Interviewer: The target is a 4-vinyl reductase (4VR) domain-containing protein from Archaea: MDDFYDTDVGVQTSDILVLPSTFLGTLWTELQDIGAEKARRILFNCGHTVGSSLSVNYVGMGTDDLDMVLNQAWAEAGLGHLFVLDSNKEHIVIKLENLLEIGIIGTENYCDFTAGCLSGVLEGLLQQPYSVVEEMVGEETRLFKFDKK

The starting design is a 69-residue minibinder: DEDEEIKEFIDEVVEFAKEYLRKNGGASLQELEAAWLKRREDEDDEDDEIYQALARLALLFFWAFLRAR

Predicted complex (target, then binder):
């Protein structure tokens, strides 16, 4: 399993790290003009659409591989270090450390794009919708708690 | 409605990427981005900064999830 706490990851994938922060930063900035509530909804829906569309590539995957796949995907995209803390199908807890979205939107704001993306992936992989609650734990760490609807 | 428009756009980008990979047996992120841009140019579509950012993010996530398999 790859370890992405090291700054060498940023250097080795500099185009990816620059590109994600640039694109998400542009998205966040442009959406602030339409109002916070609407911006939050759009960011979540964008994430959910991306995540649900991607989940079809993992048809047949159960929760056993969830940690490895999600950790690797977030690391490859330069978005953060992901841990699946609880993978019960009815209740899933995911921790993200060094989450790039936080650095873009500020520590006081919710990472709606990430929440959406995780929600979409889980819905597609596990064939059921989840509600999600984001908890702020530390400066660059978020918990995403998913409960079966 | 902006929510539906953005959702339709992201769906289009992801479907493009899926079809491109199916036809070509794979691609780098740069190839996906170049192919998407080429398609938009051929369709004479000018995407504003939000849509360009959305497309690039969708392609990045799609590519990253493929590599994670």
């Amino acid at each position: 399993m790859d370890d992405f706490y090291d700054t060498d990851v940023g250097v080795q994938t500099s185009d990816i790290l620059v590109l994600p922060s640039t694109f998400l930063g542009t998205l966040w900035t442009e959406l602030q003009d339409i109002g916070a509530e609407k911006a939050r909804r759009i960011l979540f829906n964008c994430g959910h659409t991306v995540g649900s569309s991607l989940s079809v590539n993992y048809v047949g995957m159960g929760t056993d591989d969830l940690d490895m796949v999600l950790n690797q995907a977030w690391a490859e995209a330069g978005l953060g270090h992901l841990f699946v803390l609880d993978s019960n199908k009815e209740h899933i807890v995911i921790k993200l450390e060094n989450l790039l979205e936080i650095g873009i939107i500020g520590t006081e704001n919710y990472c709606d794009f990430t929440a959406g993306c995780l929600s979409g992936v889980l819905e597609g992989l596990l064939q059921q919708p989840y509600s999600v609650v984001e908890e702020m734990v530390g400066e660059e760490t978020r918990l995403f708690k998913f409960d079966k609807k | 409605d902006e929510d539906e428009e953005i959702k339709e756009f992201i769906d289009e980008v992801v479907e493009f990427a899926k079809e491109y990979l199916r036809k070509n047996g794979g691609a780098s992120l740069q190839e996906l981005e170049a192919a998407w841009l080429k398609r938009r140019e051929d369709e004479d579509d000018e995407d504003d900064e939000i849509y360009q950012a959305l497309a690039r993010l969708a392609l990045l996530f799609f590519w990253a999830f493929l590599r994670a398999r």

Where do they meet?

Designer: Binder helix 1 lies along target Ile42, Cys46 and Val50, with salt bridges to target Lys38 and Arg41. Binder helix 3 covers a largely hydrophobic surface that includes target Phe23, Leu27, Trp74 and Phe113. Every structure and binding effect here is computed, not measured. Residues belong to the binder unless I assign them to the target.

Interviewer: What happens with Ala58Leu/Arg67Leu/Arg69Met?

Designer: Ala58 grazes target Val50, Arg67 forms a salt bridge with target Glu76, and Arg69 hydrogen-bonds to the backbone of target Asn57. Predicted binding is reduced, and no reliable pose emerges. Lost polar contacts or crowding at position 58 could be responsible.

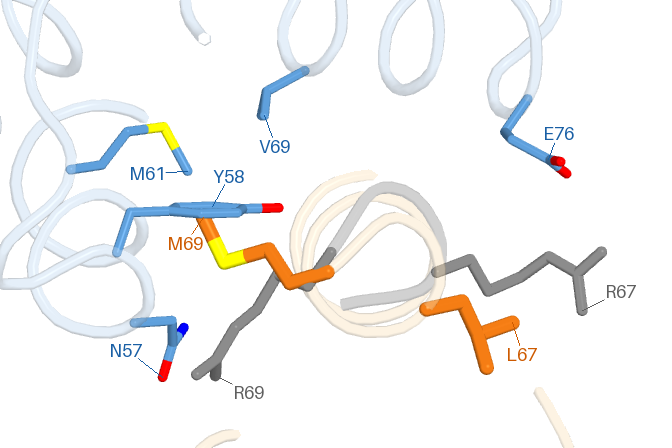
Arg69Met and Arg67Leu, overlaid on the earlier pose near target Asn57, Tyr58 and Glu76, with old side chains gray, new ones orange and target residues blue. In every panel, a dashed line is a polar contact in that particular model; the text follows the consensus of the predictions, so the two can differ.

Interviewer: And Asp3Arg/Ala64Leu/Arg67Lys?

Designer: Asp3 pairs with target Arg41, Ala64 rests on target Ala77, and Arg67 pairs with target Glu76. The calculation disfavors this variant and cannot place it with confidence. Arg3 might repel target Arg41, and Leu64 may be too bulky.

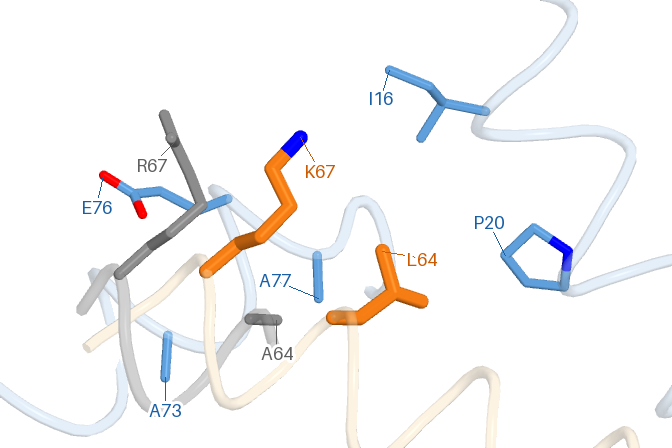
Ala64Leu and Arg67Lys near target Ala73, Glu76 and Ala77.

Interviewer: What about Glu33Met/Gln52Lys/Arg69His?

Designer: Of these, only Arg69 has steady contacts, with target Asn57 and Tyr58. Predicted binding is improved, and this becomes the working design. Met33 reaches target Phe23, His69 packs against and hydrogen-bonds to target Tyr58, and Lys52 makes no lasting contact. Either new contact could help.

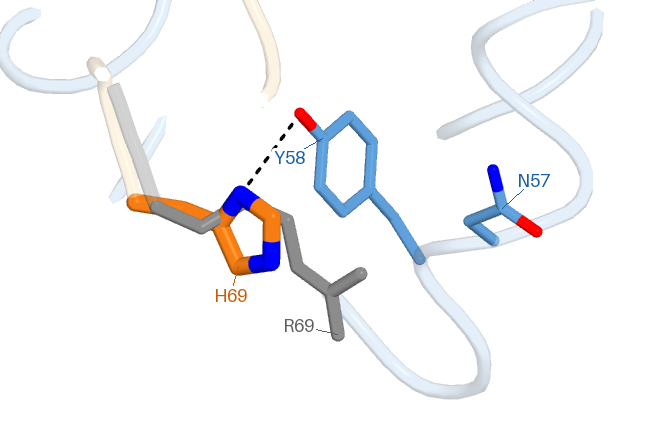
Arg69His beside target Asn57 and Tyr58.

Interviewer: From there, Leu37Asp/Arg56Ala/Leu57Phe?

Designer: Leu37 has no stable partner, Arg56 lies against target Phe23, and Leu57 touches target Phe23, Leu24, Leu27 and Phe113. The calculation favors the variant, so all three mutations carry forward. In a shifted pose, Phe57 meets target Leu24, Trp28, Leu43, Ile104 and Phe113, while Ala56 only brushes the surface and Asp37 stays clear. The ring plausibly fills this hydrophobic pocket better, though its effect is not isolated.

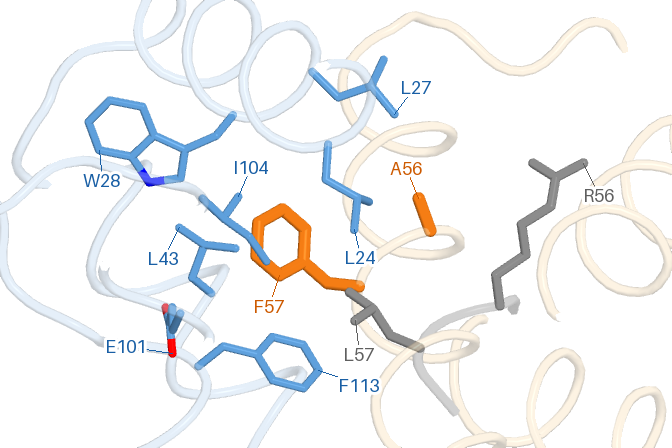
Leu57Phe and Arg56Ala among target Leu24, Trp28, Leu43, Ile104 and Phe113.

Interviewer: How does Ala53His/Leu60Tyr fare?

Designer: Ala53 sits on target Leu27, and Leu60 on target Leu24. Predicted binding is greatly reduced. His53 keeps that contact, but Tyr60 lies against target Pro20, the pose moves, and Phe57 loses target Trp28 and Ile104. One of the larger side chains may push helix 3 out of place.

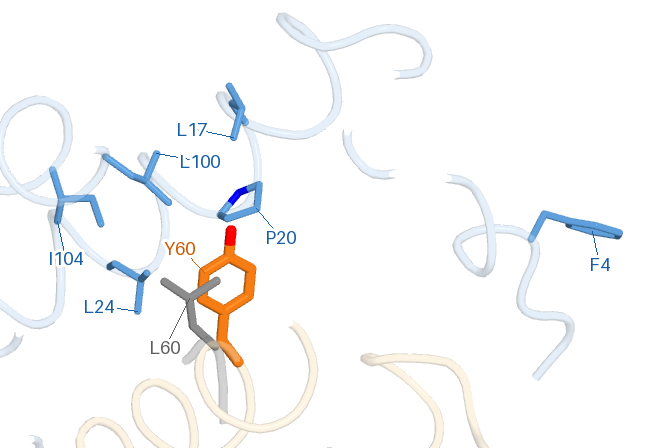
Leu60Tyr near target Pro20, Leu24 and Ile104.

Interviewer: And Ala53His/Phe62Met?

Designer: Again Ala53 starts on target Leu27, while Phe62 touches target Leu54. This pair is strongly favored by the calculation and joins the working design. His53 spreads across target Phe23, Thr26 and Leu27, and Met62 keeps target Leu54. Histidine may cover that patch better, or flexible methionine may ease the fit. The contrast suggests Tyr60 was the previous variant's problem.

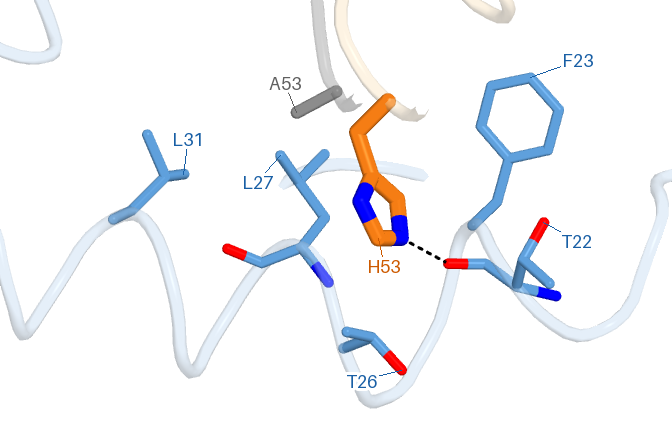
Ala53His against target Phe23, Thr26 and Leu27.

Interviewer: What does Gly26Ser/Ala58Ile/Arg67Lys do?

Designer: Gly26 is in a loop with no steady contact, Ala58 skims target Val50 and Phe113, and Arg67 now hydrogen-bonds to the backbone of target Ala77. Predicted binding is sharply reduced. Ile58 meets target Cys46, the binder shifts, and Phe57 loses target Glu101 and Ile104. Neither Ser26 nor Lys67 holds the target. Crowding and the missing hydrogen bond are both plausible causes.

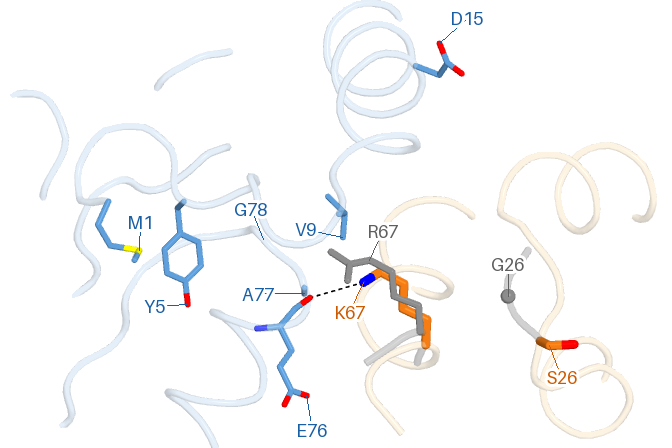
Arg67Lys and Gly26Ser, with target Glu76, Ala77 and Gly78 among the residues drawn.

Interviewer: Take Leu54Met/Ala58Val/Phe61Gln.

Designer: Leu54 contacts target Ile42 and Cys46, Ala58 lies close to target Val50, and Phe61 nestles among target Leu79, Phe113, Thr114 and Cys117. The calculation strongly disfavors it. The pose changes, Met54 trades target Ile42 for Leu27, Val58 adds nothing, and Gln61 retains only target Phe113. A polar amide probably replaces the ring poorly in this greasy pocket.

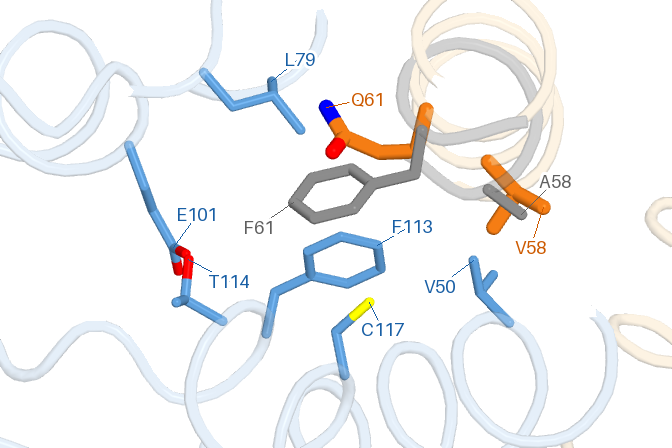
Phe61Gln and Ala58Val near target Val50, Leu79, Phe113 and Cys117.

Interviewer: What of Asp11Lys/Trp36Phe?

Designer: Asp11 just brushes target Thr49, and Trp36, in helix 2, has no steady target contact. Predicted binding is reduced. The replacements touch no more than the originals, and smaller rearrangements elsewhere bring both gains and losses. The contacts leave this result unexplained.

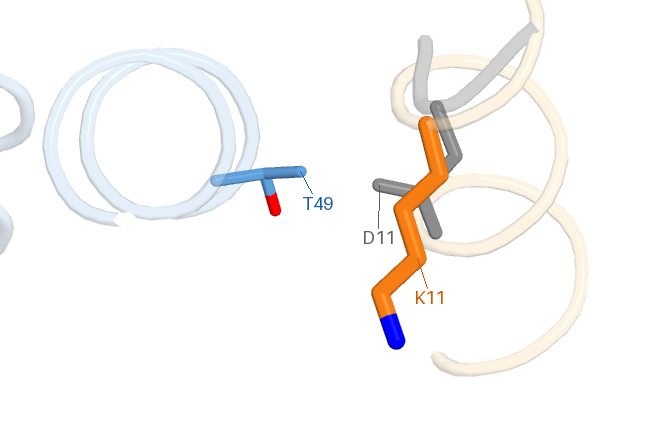
Asp11Lys beside target Thr49.

Interviewer: And Phe65Tyr/Leu66Gln?

Designer: Phe65 is enclosed by target Leu54, Ala73, Trp74, Ala77 and Leu79, and Leu66 also touches target Leu54. The variant is heavily disfavored by the calculation, with no dependable pose. Both mutations bring polar groups to a nonpolar surface, where they may lose water without finding hydrogen-bond partners.

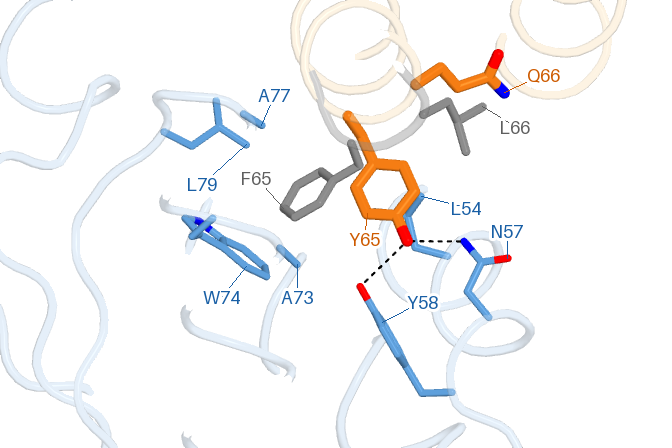
Phe65Tyr and Leu66Gln near target Leu54, Trp74 and Leu79.

Interviewer: How about Phe9His/Ala58Leu?

Designer: Phe9 has no regular target partner, and Ala58 lightly touches target Val50 and Phe113. Predicted binding is much reduced. His9 also stays clear, but Leu58 presses on target Cys46, the pose shifts, and Leu54 loses target Ile42 and Cys46. Every enlargement of Ala58 so far comes with a predicted loss, suggesting little room there, although none comes alone.

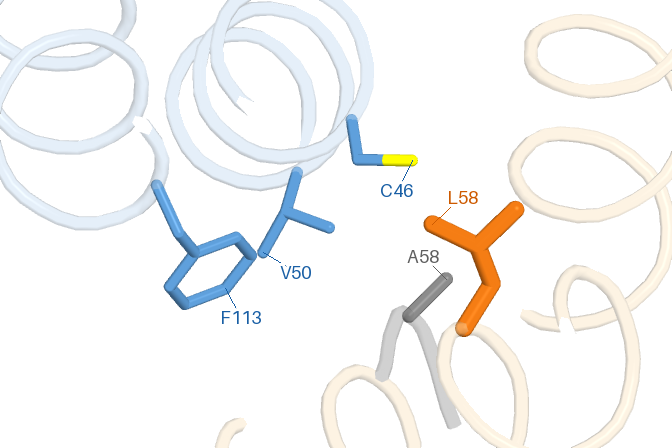
Ala58Leu near target Cys46, Val50 and Phe113.

Interviewer: What happens with Asp3Ser/Phe57Ile/Phe65Tyr?

Designer: Asp3 pairs with target Arg41, Phe57 fills the pocket around target Leu43, Ile104 and Phe113, and Phe65 sits against target Trp74. The calculation disfavors this by a wide margin and finds no trustworthy pose. Losing a charge, losing a ring and burying a hydroxyl could each contribute.

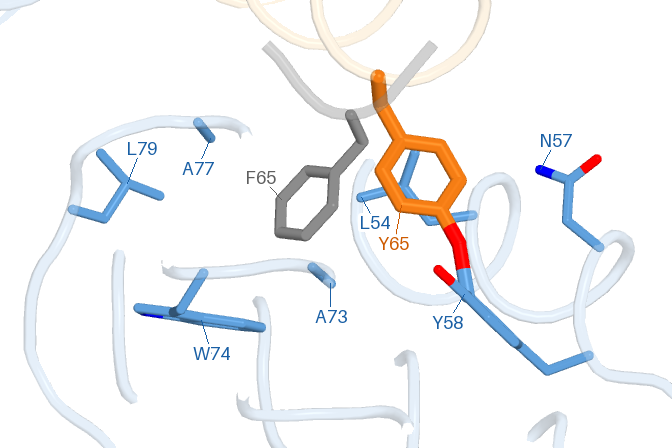
Phe65Tyr among target Leu54, Ala73, Trp74 and Leu79.

Interviewer: And Phe57Tyr/Phe65Trp/Arg67Glu?

Designer: The phenylalanines occupy those same pockets, and Arg67 bonds to the backbone of target Ala77. Predicted binding is greatly reduced, and the placement is uncertain. The larger, more polar rings may not fit, and Glu67 cannot donate arginine's hydrogen bond and might repel target Glu76.

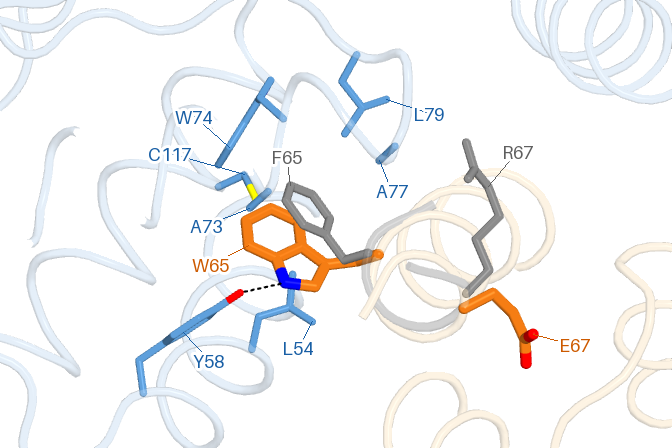
Phe65Trp and Arg67Glu near target Trp74, Ala77 and Leu79.

Interviewer: Consider Leu54Phe/Met62Ile/Ala64Leu.

Designer: Leu54 lies on target Ile42 and Cys46, Met62 on target Leu54, and Ala64 on target Ala77 and Leu79. This is strongly disfavored by the calculation, which settles on no clear pose. All three remain hydrophobic, so shape is the likelier problem. Leu64 also appeared in an earlier disfavored variant.

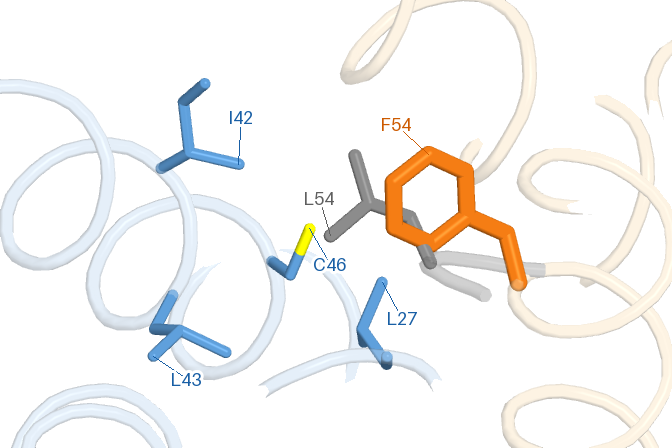
Leu54Phe near target Leu27, Ile42, Leu43 and Cys46.

Interviewer: What about Met33Glu/Glu49Ala/His53Ile?

Designer: Met33 now touches target Pro20, Glu49 touches target Glu30, and His53 covers target Phe23, Thr26 and Leu27. Predicted binding is essentially unchanged, so the working design stays. Glu33 and Ala49 lose contact, while Ile53 lies on target Leu27, Glu30 and Leu31. These positions may be tolerant, or gains and losses may cancel.

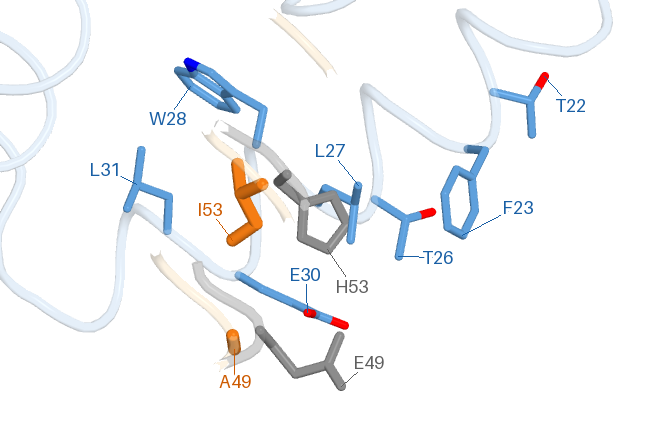
His53Ile and Glu49Ala near target Leu27, Glu30 and Leu31.

Interviewer: And Ile10Leu/Glu49Gln/Leu66Tyr?

Designer: Ile10 contacts target Cys46 and Thr49, Glu49 meets target Glu30, and Leu66 rests on target Leu54. Predicted binding is markedly reduced. Leu10 and Tyr66 keep those partners and Gln49 nearly disengages, while the pose shifts. Altered side-chain shapes might unseat the helices, but the contacts single out no cause.

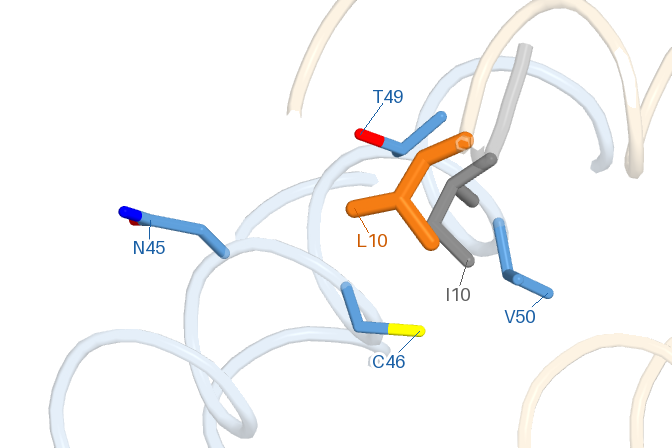
Ile10Leu beside target Cys46, Thr49 and Val50.

Interviewer: How does Asp3Ala/Leu29Tyr/Glu49Ile fare?

Designer: Asp3 has its salt bridge to target Arg41, Leu29 makes no steady contact, and Glu49 lies against target Glu30. The calculation strongly disfavors the variant. Tyr29 gains target Pro20, Ile49 only grazes target Glu30, and Ala3 loses the bridge. That loss is a reasonable suspect, since every variant replacing Asp3 is disfavored.

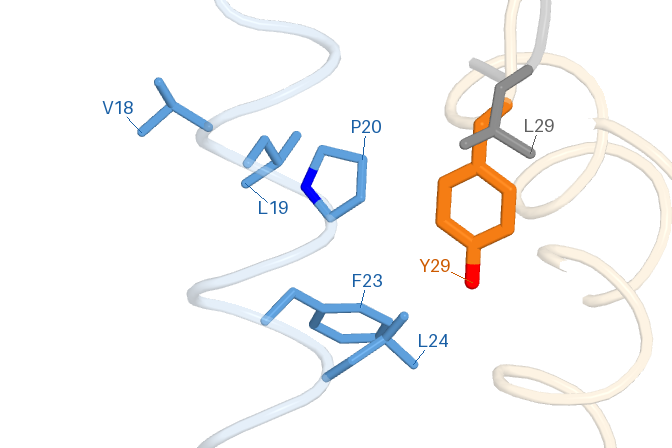
Leu29Tyr near target Pro20, Phe23 and Leu24.

Interviewer: Which design comes out best overall?

Designer: The one carrying Glu33Met/Leu37Asp/Gln52Lys/Ala53His/Arg56Ala/Leu57Phe/Phe62Met/Arg69His. Its predicted binding is far better than the starting design's, and its interface is modelled with confidence.

Its sequence is: DEDEEIKEFIDEVVEFAKEYLRKNGGASLQELMAAWDKRREDEDDEDDEIYKHLAAFALLFMWAFLRAH

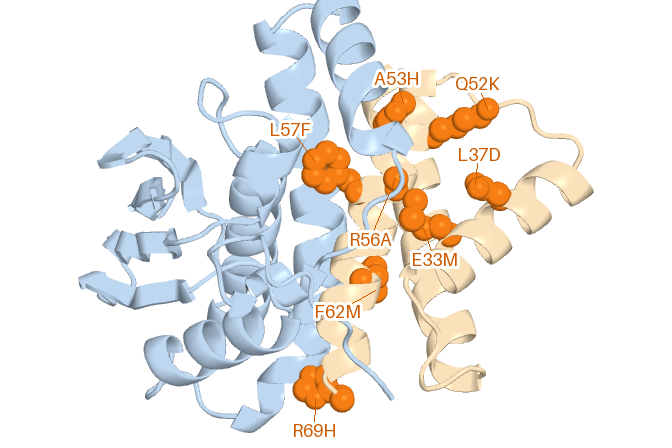
The whole final complex, with the target pale blue, the binder pale orange and side chains that differ from the start as orange spheres.

Interviewer: So what does this target want from a binder?

Designer: The predictions favor three phenylalanines on helix 3: Phe57 by target Leu43 and Ile104, Phe61 by target Phe113 and Cys117, and Phe65 by target Trp74 and Leu79. Around them, they favor small alanines at 58 and 64, leucines at 54, 60 and 66, methionine at 62, and histidine, or perhaps isoleucine, at 53 over target Leu27. They also favor keeping Ile10 on target Cys46, Asp3 paired with target Arg41, and Arg67 bonded to the backbone of target Ala77.

They argue against polar groups or larger rings in the phenylalanine pockets, added bulk at 58, 60 or 64, and giving up those two charged contacts. Because the mutations come in groups, each single-position preference remains an inference.